User: The target is a Sel1 repeat family protein from Faecalibaculum rodentium.

Target sequence: MQSWHVSHHRHRAGSVVGLIPLSGLFAKDTLYAEGSVMDMEQELLNDVIREYRQLMEAGDLPAALPLIRQAAHWGDLESQILAADLYMNTLQNPAQALEYTRLAALNGDTESMLNLGMMLRERREFDKAFYFIQKAAMAGCTRAYEPLAAMYMMGQGTPRDLQQAKYWNLQGLEADPENAGLQRQHRVLEKAGC

Starting minibinder, the first template: PPFDMPPPMRRLFNRLLGNDDDDDDLDDDEIEELARAGAEELIEELKDLPKDEQEIVYLLYMEEAEGNPRLQRVVDDVFDELKRLRRRNGDD

This is the structural model for those sequences.
């Protein structure tokens, strides 16, 4: 799913930097083999990343952000994670943070799967939240174990299942025995007869 | 937080447990409004759950409120009201 059509307003000064599909920037050129076109596309992506890193070092977030967004929409995982972080923690724009977190999660980043699931849970989209939190836990993200156990305990996005909750709680305690949240969760499960 | 709370309740817990160290100068009126709004939302979310499921949520909240009598009182008031609603509806 791409929002490229909004990006095509790049001709207007001061508007959002155009979100241009990378493959469209190097229209098939009879002078280049197809492998050479892919090499040029990667070089352009690398140049965009290098430029926005320099702008970030200079403290120029307004100039860097459009380039970060462009690299993120071109599929660069690190740029997707960076955009999500900037929108959440610097620009205070949760809707945009959600979208870039979604891109990173779909790109296979396990931490972003957990983050997306937690954001969806906060929005009370429990079926989707459970899917991504479970996917993160199954991929070995140990930070997902406590939230996954909680969703089983509360029946959010899944039928209530205290045995599954116990399993994931214990996996969490194995990975982090001193975690107070997991210890509290364990005590609740014991009081409930688990 | 390890489990989902209604937003006013989450803010109440964060303020009273010191999880937000930046500004703890909420006056009593603001705290009481968070408690009222949080309790209202929590009751609405839980009122239709079976008794045993409501008890799991109660245990989760009381573990999180450990050491804070004001939070424990808010939680107890919510679950006392849920108990009253179950008796009126004959859910036992």
């Amino acid at each position: 799913m791409q929002s490229w059509h909004v990006s095509h307003h790049r001709h207007r000064a001061g508007s959002v930097v155009g979100l241009i599909p990378l493959s469209g920037l190097f229209a098939k050129d009879t002078l280049y083999a197809e492998g050479s076109v892919m090499d040029m596309e990667q070089e352009l992506l690398n140049d965009v990343i290098r430029e926005y890193r320099q702008l970030m070092e200079a403290g120029d977030l307004p100039a860097a952000l459009p380039l970060i967004r462009q690299a993120a929409h071109w599929g660069d995982l690190e740029s997707q994670i960076l955009a999500a972080d900037l929108y959440m923690n610097t620009l205070q724009n949760p809707a945009q943070a959600l979208e870039y977190t979604r891109l990173a999660a779909l790109n296979g980043d396990t931490e972003s799967m957990l983050n997306l699931g937690m954001m969806l849970r906060e929005r009370r989209e429990f079926d989707k939240a459970f899917y991504f939190i479970q996917k993160a836990a199954m991929a070995g993200c140990t930070r997902a174990y406590e939230p996954l156990a909680a969703m089983y305990m509360m029946g959010q996005g899944t039928p209530r299942d205290l045995q599954q909750a116990k399993y994931w709680n214990l996996q969490g305690l194995e990975a982090d025995p001193e975690n107070a949240g997991l210890q509290r969760q364990h005590r609740v499960l014991e009081k409930a007869g688990c | 937080p390890p489990f989902d709370m209604p937003p006013p309740m989450r803010r109440l817990f964060n303020r009273l447990l010191g999880n937000d160290d930046d500004d703890d100068d909420l006056d009593d009126d603001e705290i009481e409004e968070l408690a009222r709004a949080g309790a209202e939302e929590l009751i609405e979310e839980l009122k239709d759950l079976p008794k045993d499921e409501q008890e799991i949520v109660y245990l989760l909240y009381m573990e999180e409120a450990e050491g804070n009598p004001r939070l424990q009182r808010v939680v107890d008031d919510v679950f006392d009201e849920l108990k009253r609603l179950r008796r009126r509806n004959g859910d036992d």

All structures and binding effects here are computed predictions, not measurements.

Binder Phe3 rests on target Met154, Asp4 touches target Arg121 and salt-bridges Arg124, and Met5 grazes Arg124. Can I order Phe3 to Met, Asp4 to Glu and Met5 to Gln together without losing binding?

Advisor: No, predicted binding drops sharply. The mutant has no reliable placement on the target, so neither its contacts nor the responsible mutation can be identified.

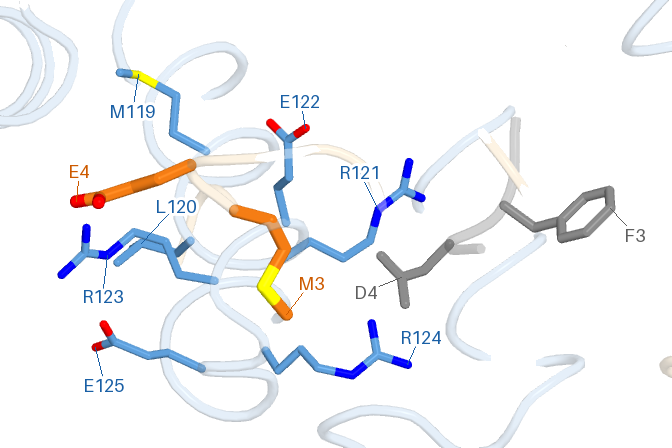
Asp4 to Glu and Phe3 to Met, overlaid on the template's pose near target Arg121 and Arg124, with old side chains gray, new ones orange and target residues blue. Dashes in these pictures mark polar contacts in a single prediction; the text follows the consensus of the predictions, so the two can differ.

User: Binder Glu63, in helix 3, lies against target Arg184 and Val188 and salt-bridges Arg187 and Lys191. What does Glu63 to Trp do to binding?

Advisor: It greatly weakens predicted binding, leaving no dependable pose. A bulky, neutral ring probably cannot replace a carboxylate among these positive charges.

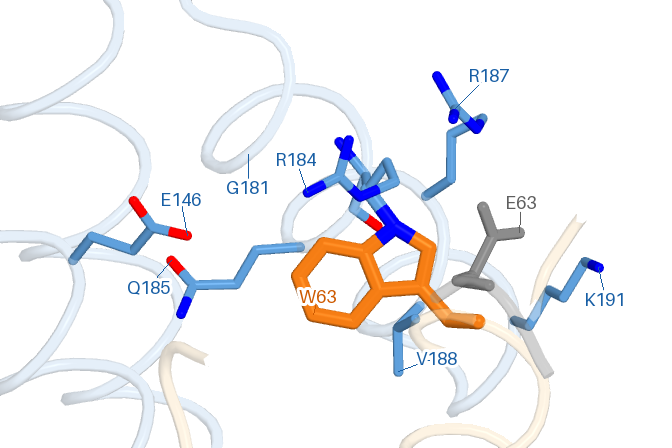
Glu63 to Trp beside target Arg184, Arg187, Val188 and Lys191.

User: Binder Glu53, also in helix 3, touches and salt-bridges target Arg160. Should Glu53 to Thr go into affinity maturation?

Advisor: Yes, it boosts predicted binding greatly, and this mutant becomes the template. Thr53 packs against target Met154, and binder Glu64 gains packing with target Arg184. A compact, partly nonpolar side chain seems to suit this spot better than an acid.

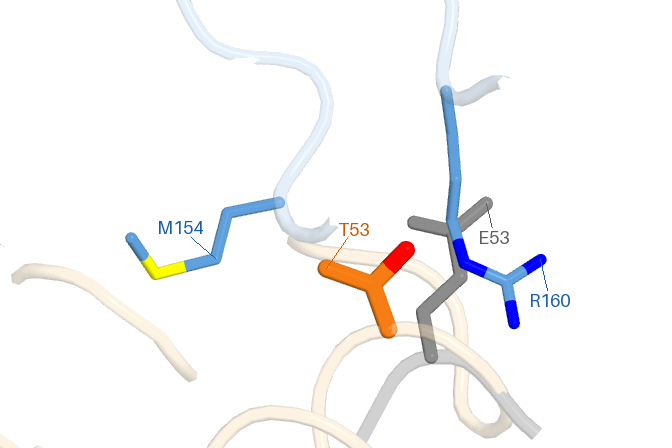
Glu53 to Thr beside target Met154 and Arg160.

User: Binder Glu63 now packs against target Arg184, Arg187 and Val188, bridging to Arg187 and Lys191. Is the binder worse after Glu63 to Asp?

Advisor: Yes, it is predicted to bind far worse. Asp63 pairs with Arg184 and Arg187 but loses Val188 and Lys191. Binder Pro2 trades target Arg121 and Glu146 for Arg184, and binder Leu60 leaves target Met153. The charge is unchanged, so glutamate's extra reach probably matters.

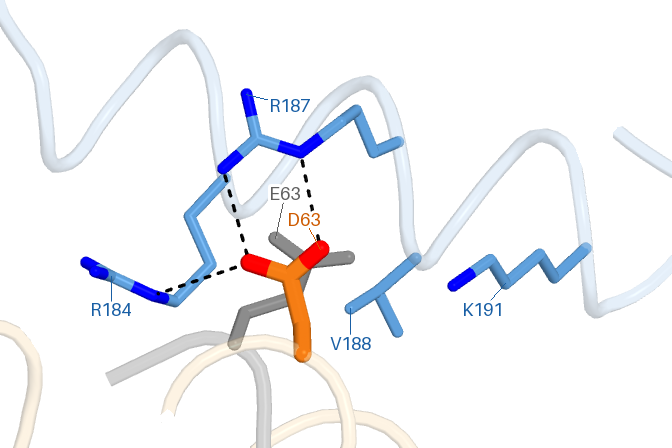
Glu63 to Asp among target Arg184, Arg187, Val188 and Lys191.

User: Binder Asp4 contacts target Arg121 and Arg124, Arg10 salt-bridges target Glu122, and Glu63 holds the basic patch around target Arg187. Would a mutant with Asp4 to Asn, Arg10 to Gln and Glu63 to Tyr be preferred over the template?

Advisor: No, the template is expected to bind far better. No convincing pose emerges. Losing Glu63 is a plausible cause, given its single mutants, but three charges vanish together.

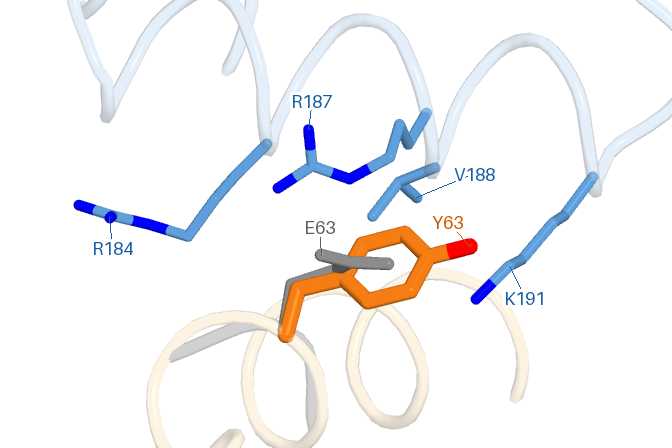
Glu63 to Tyr, overlaid on the template's pose near target Arg184, Arg187, Val188 and Lys191.

User: Binder Phe3 and Thr53 both touch target Met154, while Pro6 brushes target Arg124. Can I safely order Phe3 to Met, Pro6 to Glu and Thr53 to Ile together?

Advisor: No, modelled binding falls steeply. Ile53 still meets Met154, but the binder shifts, and Met3 and Glu6 find no lasting partner. Binder Pro2 loses target Arg121 and Glu146, and Asp4 loses its Arg124 bridge. A loosened N-terminal loop may explain the drop, though no single mutation can be blamed.

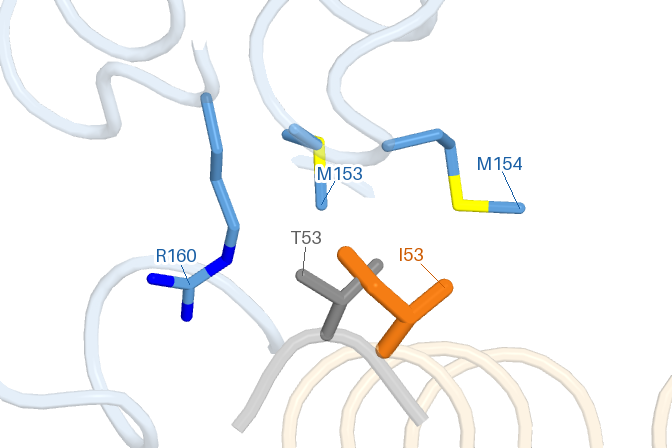
Thr53 to Ile beside target Met153, Met154 and Arg160.

User: Binder Asp4 sits against target Arg121 and Arg124, Val57 against target Met154, and Leu59 against target Val188 and Lys191. What do Asp4 to Gly, Val57 to Gly and Leu59 to Met do together?

Advisor: They strengthen predicted binding, and all three enter the template. Gly57 only grazes Met154, while Met59 keeps leucine's partners. Binder Gly4 and Met5 make backbone hydrogen bonds to Arg124, Pro7 reaches target Glu122, and Thr53 reaches target Arg160, although Glu64 loses its packing with target Arg184. Glycine may let the loop settle closer, but the credit cannot be divided.

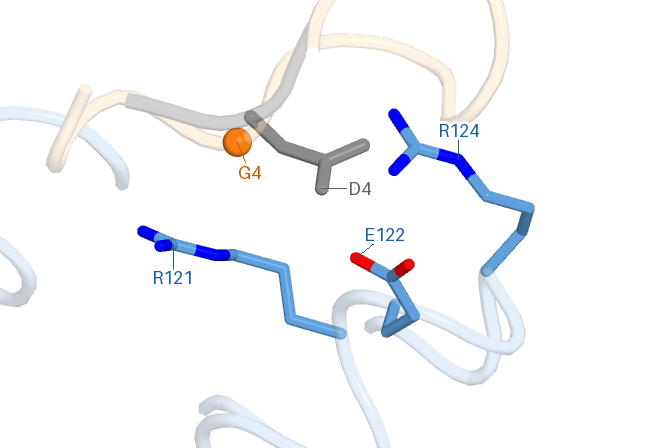
Asp4 to Gly near target Arg121, Glu122 and Arg124.

User: Binder Pro7, in helix 1, leans on target Glu122. Should Pro7 to Asn go into affinity maturation?

Advisor: It is optional; predicted binding is about the same, and the template stays. Asn7 hydrogen-bonds to Glu122, apparently an even exchange for proline's packing.

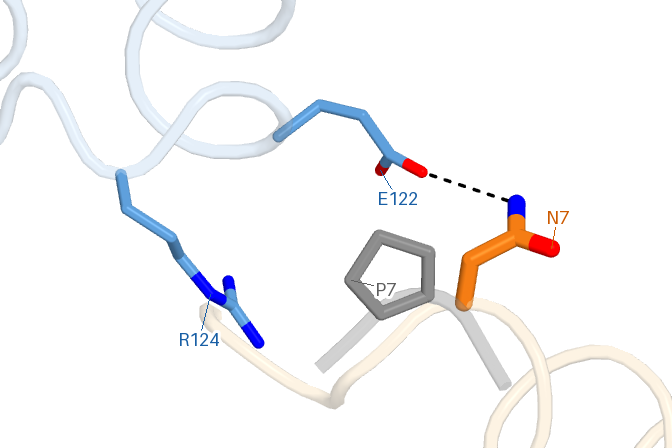
Pro7 to Asn near target Glu122 and Arg124.

User: Binder Met5 hydrogen-bonds through its backbone to target Arg124, Thr53 contacts target Met154 and Arg160, and Glu63 bridges target Arg187 and Lys191. Is the binder worse after Met5 to Gln, Thr53 to Leu and Glu63 to Ser?

Advisor: Yes, computed binding is far worse, with no trustworthy pose. Serine lacks glutamate's charge and reach, which fits the other losses at position 63, although the accompanying mutations may contribute.

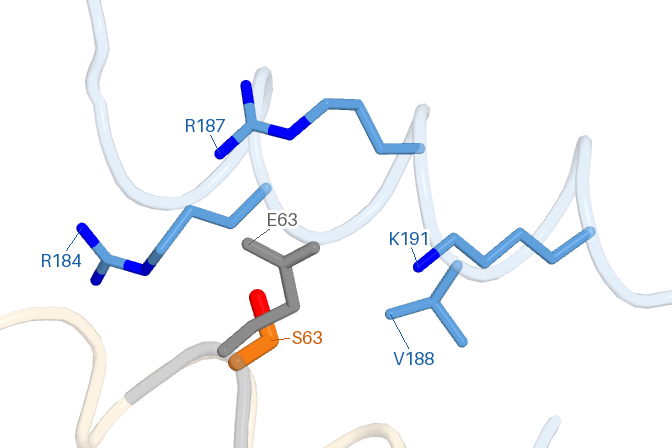
Glu63 to Ser beside target Arg184, Arg187, Val188 and Lys191.

User: Binder Pro7 touches target Glu122, Arg10 salt-bridges it, and the loop's Leu49 skims target Met154. Would a mutant with Pro7 to Arg, Arg10 to Ala and Leu49 to Met be preferred?

Advisor: No, it is predicted to bind about as well as the template, which stays. Ala10 loses steady contact, but Arg7 takes over the Glu122 bridge, probably compensating. Met49 still only skims Met154. Binder Glu45 gains a hydrogen bond to target Gln156 and Ile56 reaches target Val188, without net benefit.

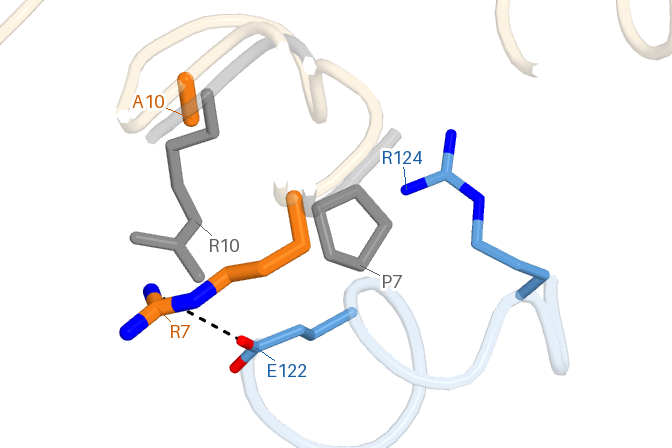
Pro7 to Arg and Arg10 to Ala near target Glu122 and Arg124.

User: Binder Glu45, in helix 2, salt-bridges target Arg124. Can I order Glu45 to Arg without worrying about binding?

Advisor: No, binding is expected to drop. Arg45 lies against Arg124, bringing like charges together. Binder Gly4 loses its hydrogen bond to Arg124, and Pro2 loses target Arg121 and Glu146, suggesting that the repulsion also unsettles the loop.

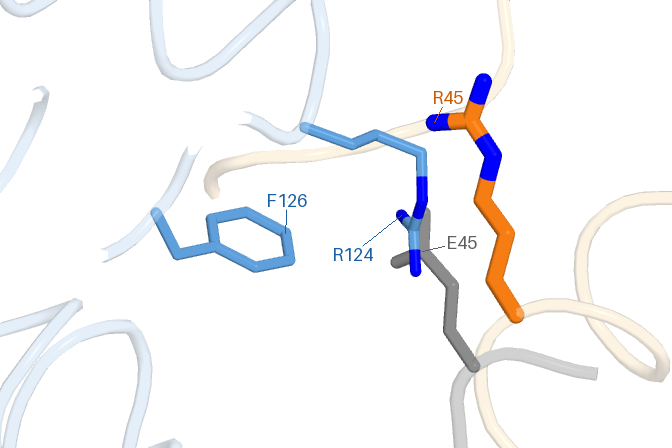
Glu45 to Arg beside target Arg124 and Phe126.

User: Binder Arg10 pairs with target Glu122, Gly57 grazes target Met154, and Leu60 nestles among target Met153, Met154 and Val188. What do Arg10 to Asp, Gly57 to Ala and Leu60 to Asn do?

Advisor: Together they weaken predicted binding severely. Ala57 packs against Met154, but Asn60 keeps only Val188. Asp10 has no steady partner, binder Pro7 leaves Glu122, and Met5 loses its bond to target Arg124. A polar amide on a hydrophobic patch and the lost salt bridge are both plausible causes.

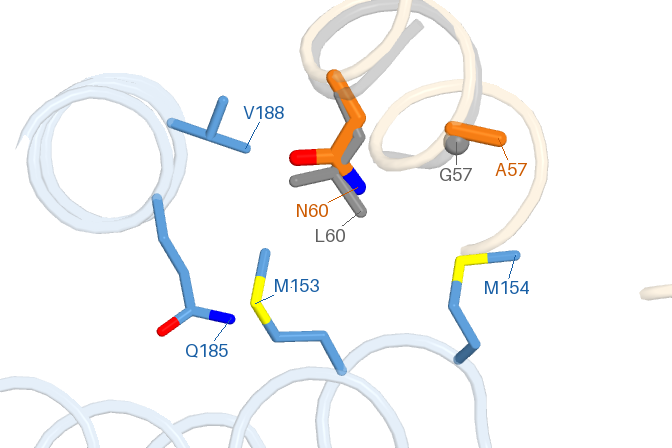
Leu60 to Asn and Gly57 to Ala near target Met153, Met154 and Val188.

User: Binder Gly4 makes a backbone hydrogen bond to target Arg124. Should Gly4 to Phe go into affinity maturation?

Advisor: Yes, it improves modelled binding and joins the template. Phe4 packs against target Arg121, Glu122, Arg124 and Phe126, and binder Glu41 gains a bridge to Arg124. The Met5 hydrogen bond goes, as does the packing of Pro7 with Glu122 and of Thr53 with target Arg160. Aromatic rings sit well against arginines and other rings, which probably outweighs those losses.

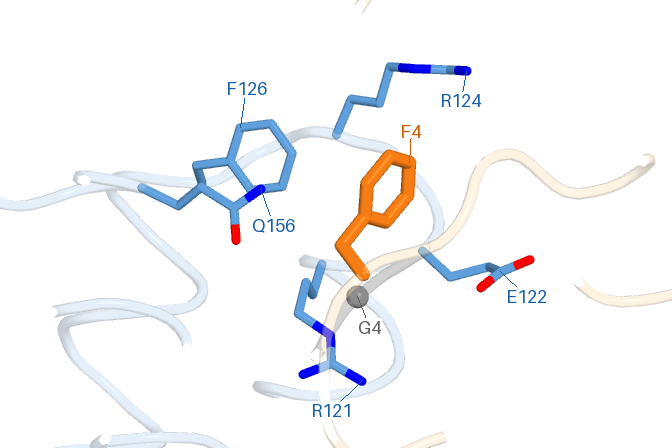
Gly4 to Phe among target Arg121, Glu122, Arg124 and Phe126.

User: Binder Thr53 rests on target Met154 and hydrogen-bonds to Arg160. Is the binder worse after Thr53 to Asp?

Advisor: Yes, predicted binding is far worse. Asp53 touches and salt-bridges Arg160 but gives up Met154. As with the original glutamate, an ion pair here seems a poor substitute for threonine's packing.

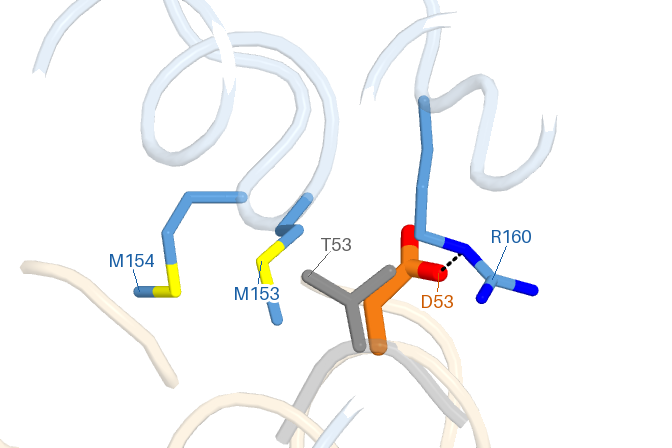
Thr53 to Asp beside target Met153, Met154 and Arg160.

User: Binder Phe4 covers target Arg121, Glu122, Arg124 and Phe126, Thr53 meets target Met154 and Arg160, and Lys83, in helix 4, has no lasting target contact. Would a mutant with Phe4 to Asp, Thr53 to Asp and Lys83 to Glu be preferred?

Advisor: No, the template is predicted to bind far better. Asp4 touches Arg121 and bridges Arg124, Asp53 bridges Arg160, and Glu83 stays unengaged. Binder Arg10 gains packing with Glu122, while Glu41 loses its Arg124 bridge. Thr53 to Asp is very costly alone, and removing the ring probably adds to that.

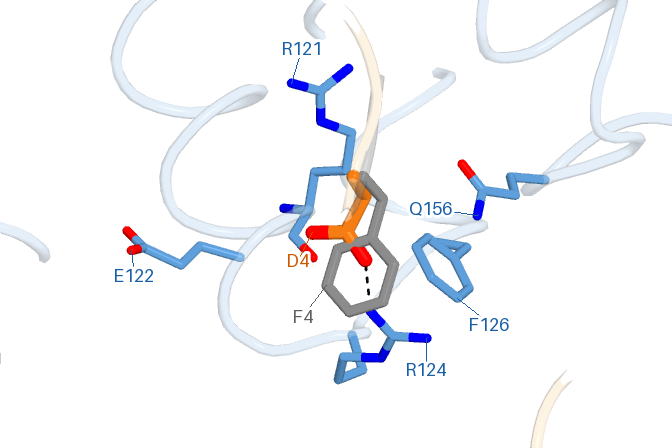
Phe4 to Asp among target Arg121, Glu122, Arg124 and Phe126.

User: Which design is best overall?

Advisor: The current template, carrying Asp4 to Phe, Glu53 to Thr, Val57 to Gly and Leu59 to Met. It is predicted to bind far better than the start, with a confidently modelled interface.

Final sequence: PPFFMPPPMRRLFNRLLGNDDDDDDLDDDEIEELARAGAEELIEELKDLPKDTQEIGYMLYMEEAEGNPRLQRVVDDVFDELKRLRRRNGDD

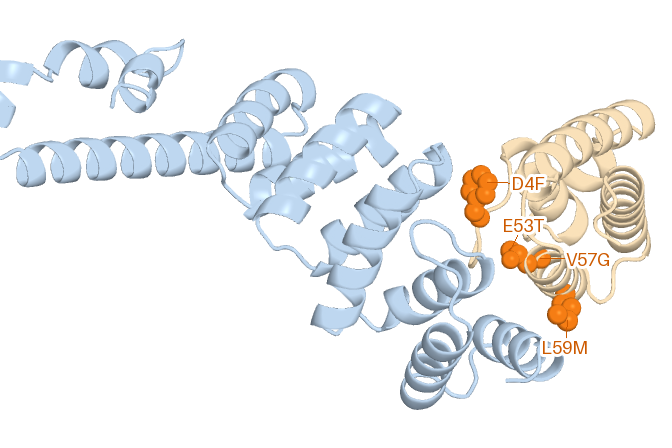
The final complex, with the target pale blue, the binder pale orange and side chains that differ from the start as orange spheres.

User: What does this target want from a binder?

Advisor: The predictions favor a hydrophobic face on helix 3, with binder Ile56, Met59 and Leu60 covering target Met153, Met154 and Val188, though no single mutant tests these three. Beside that face, they favor compact Thr53 against target Met154 and Arg160, and long, acidic Glu63 reaching target Arg187 and Lys191.

Around target Arg124, they favor an aromatic residue at binder position 4 and acids at 41 and 45. Position 7 appears tolerant, and the arginine pairing with target Glu122 can apparently sit at 7 or 10.

They argue against shortening or replacing Glu63, an acid at 53, a positive charge at 45 and, less certainly, a polar residue at 60.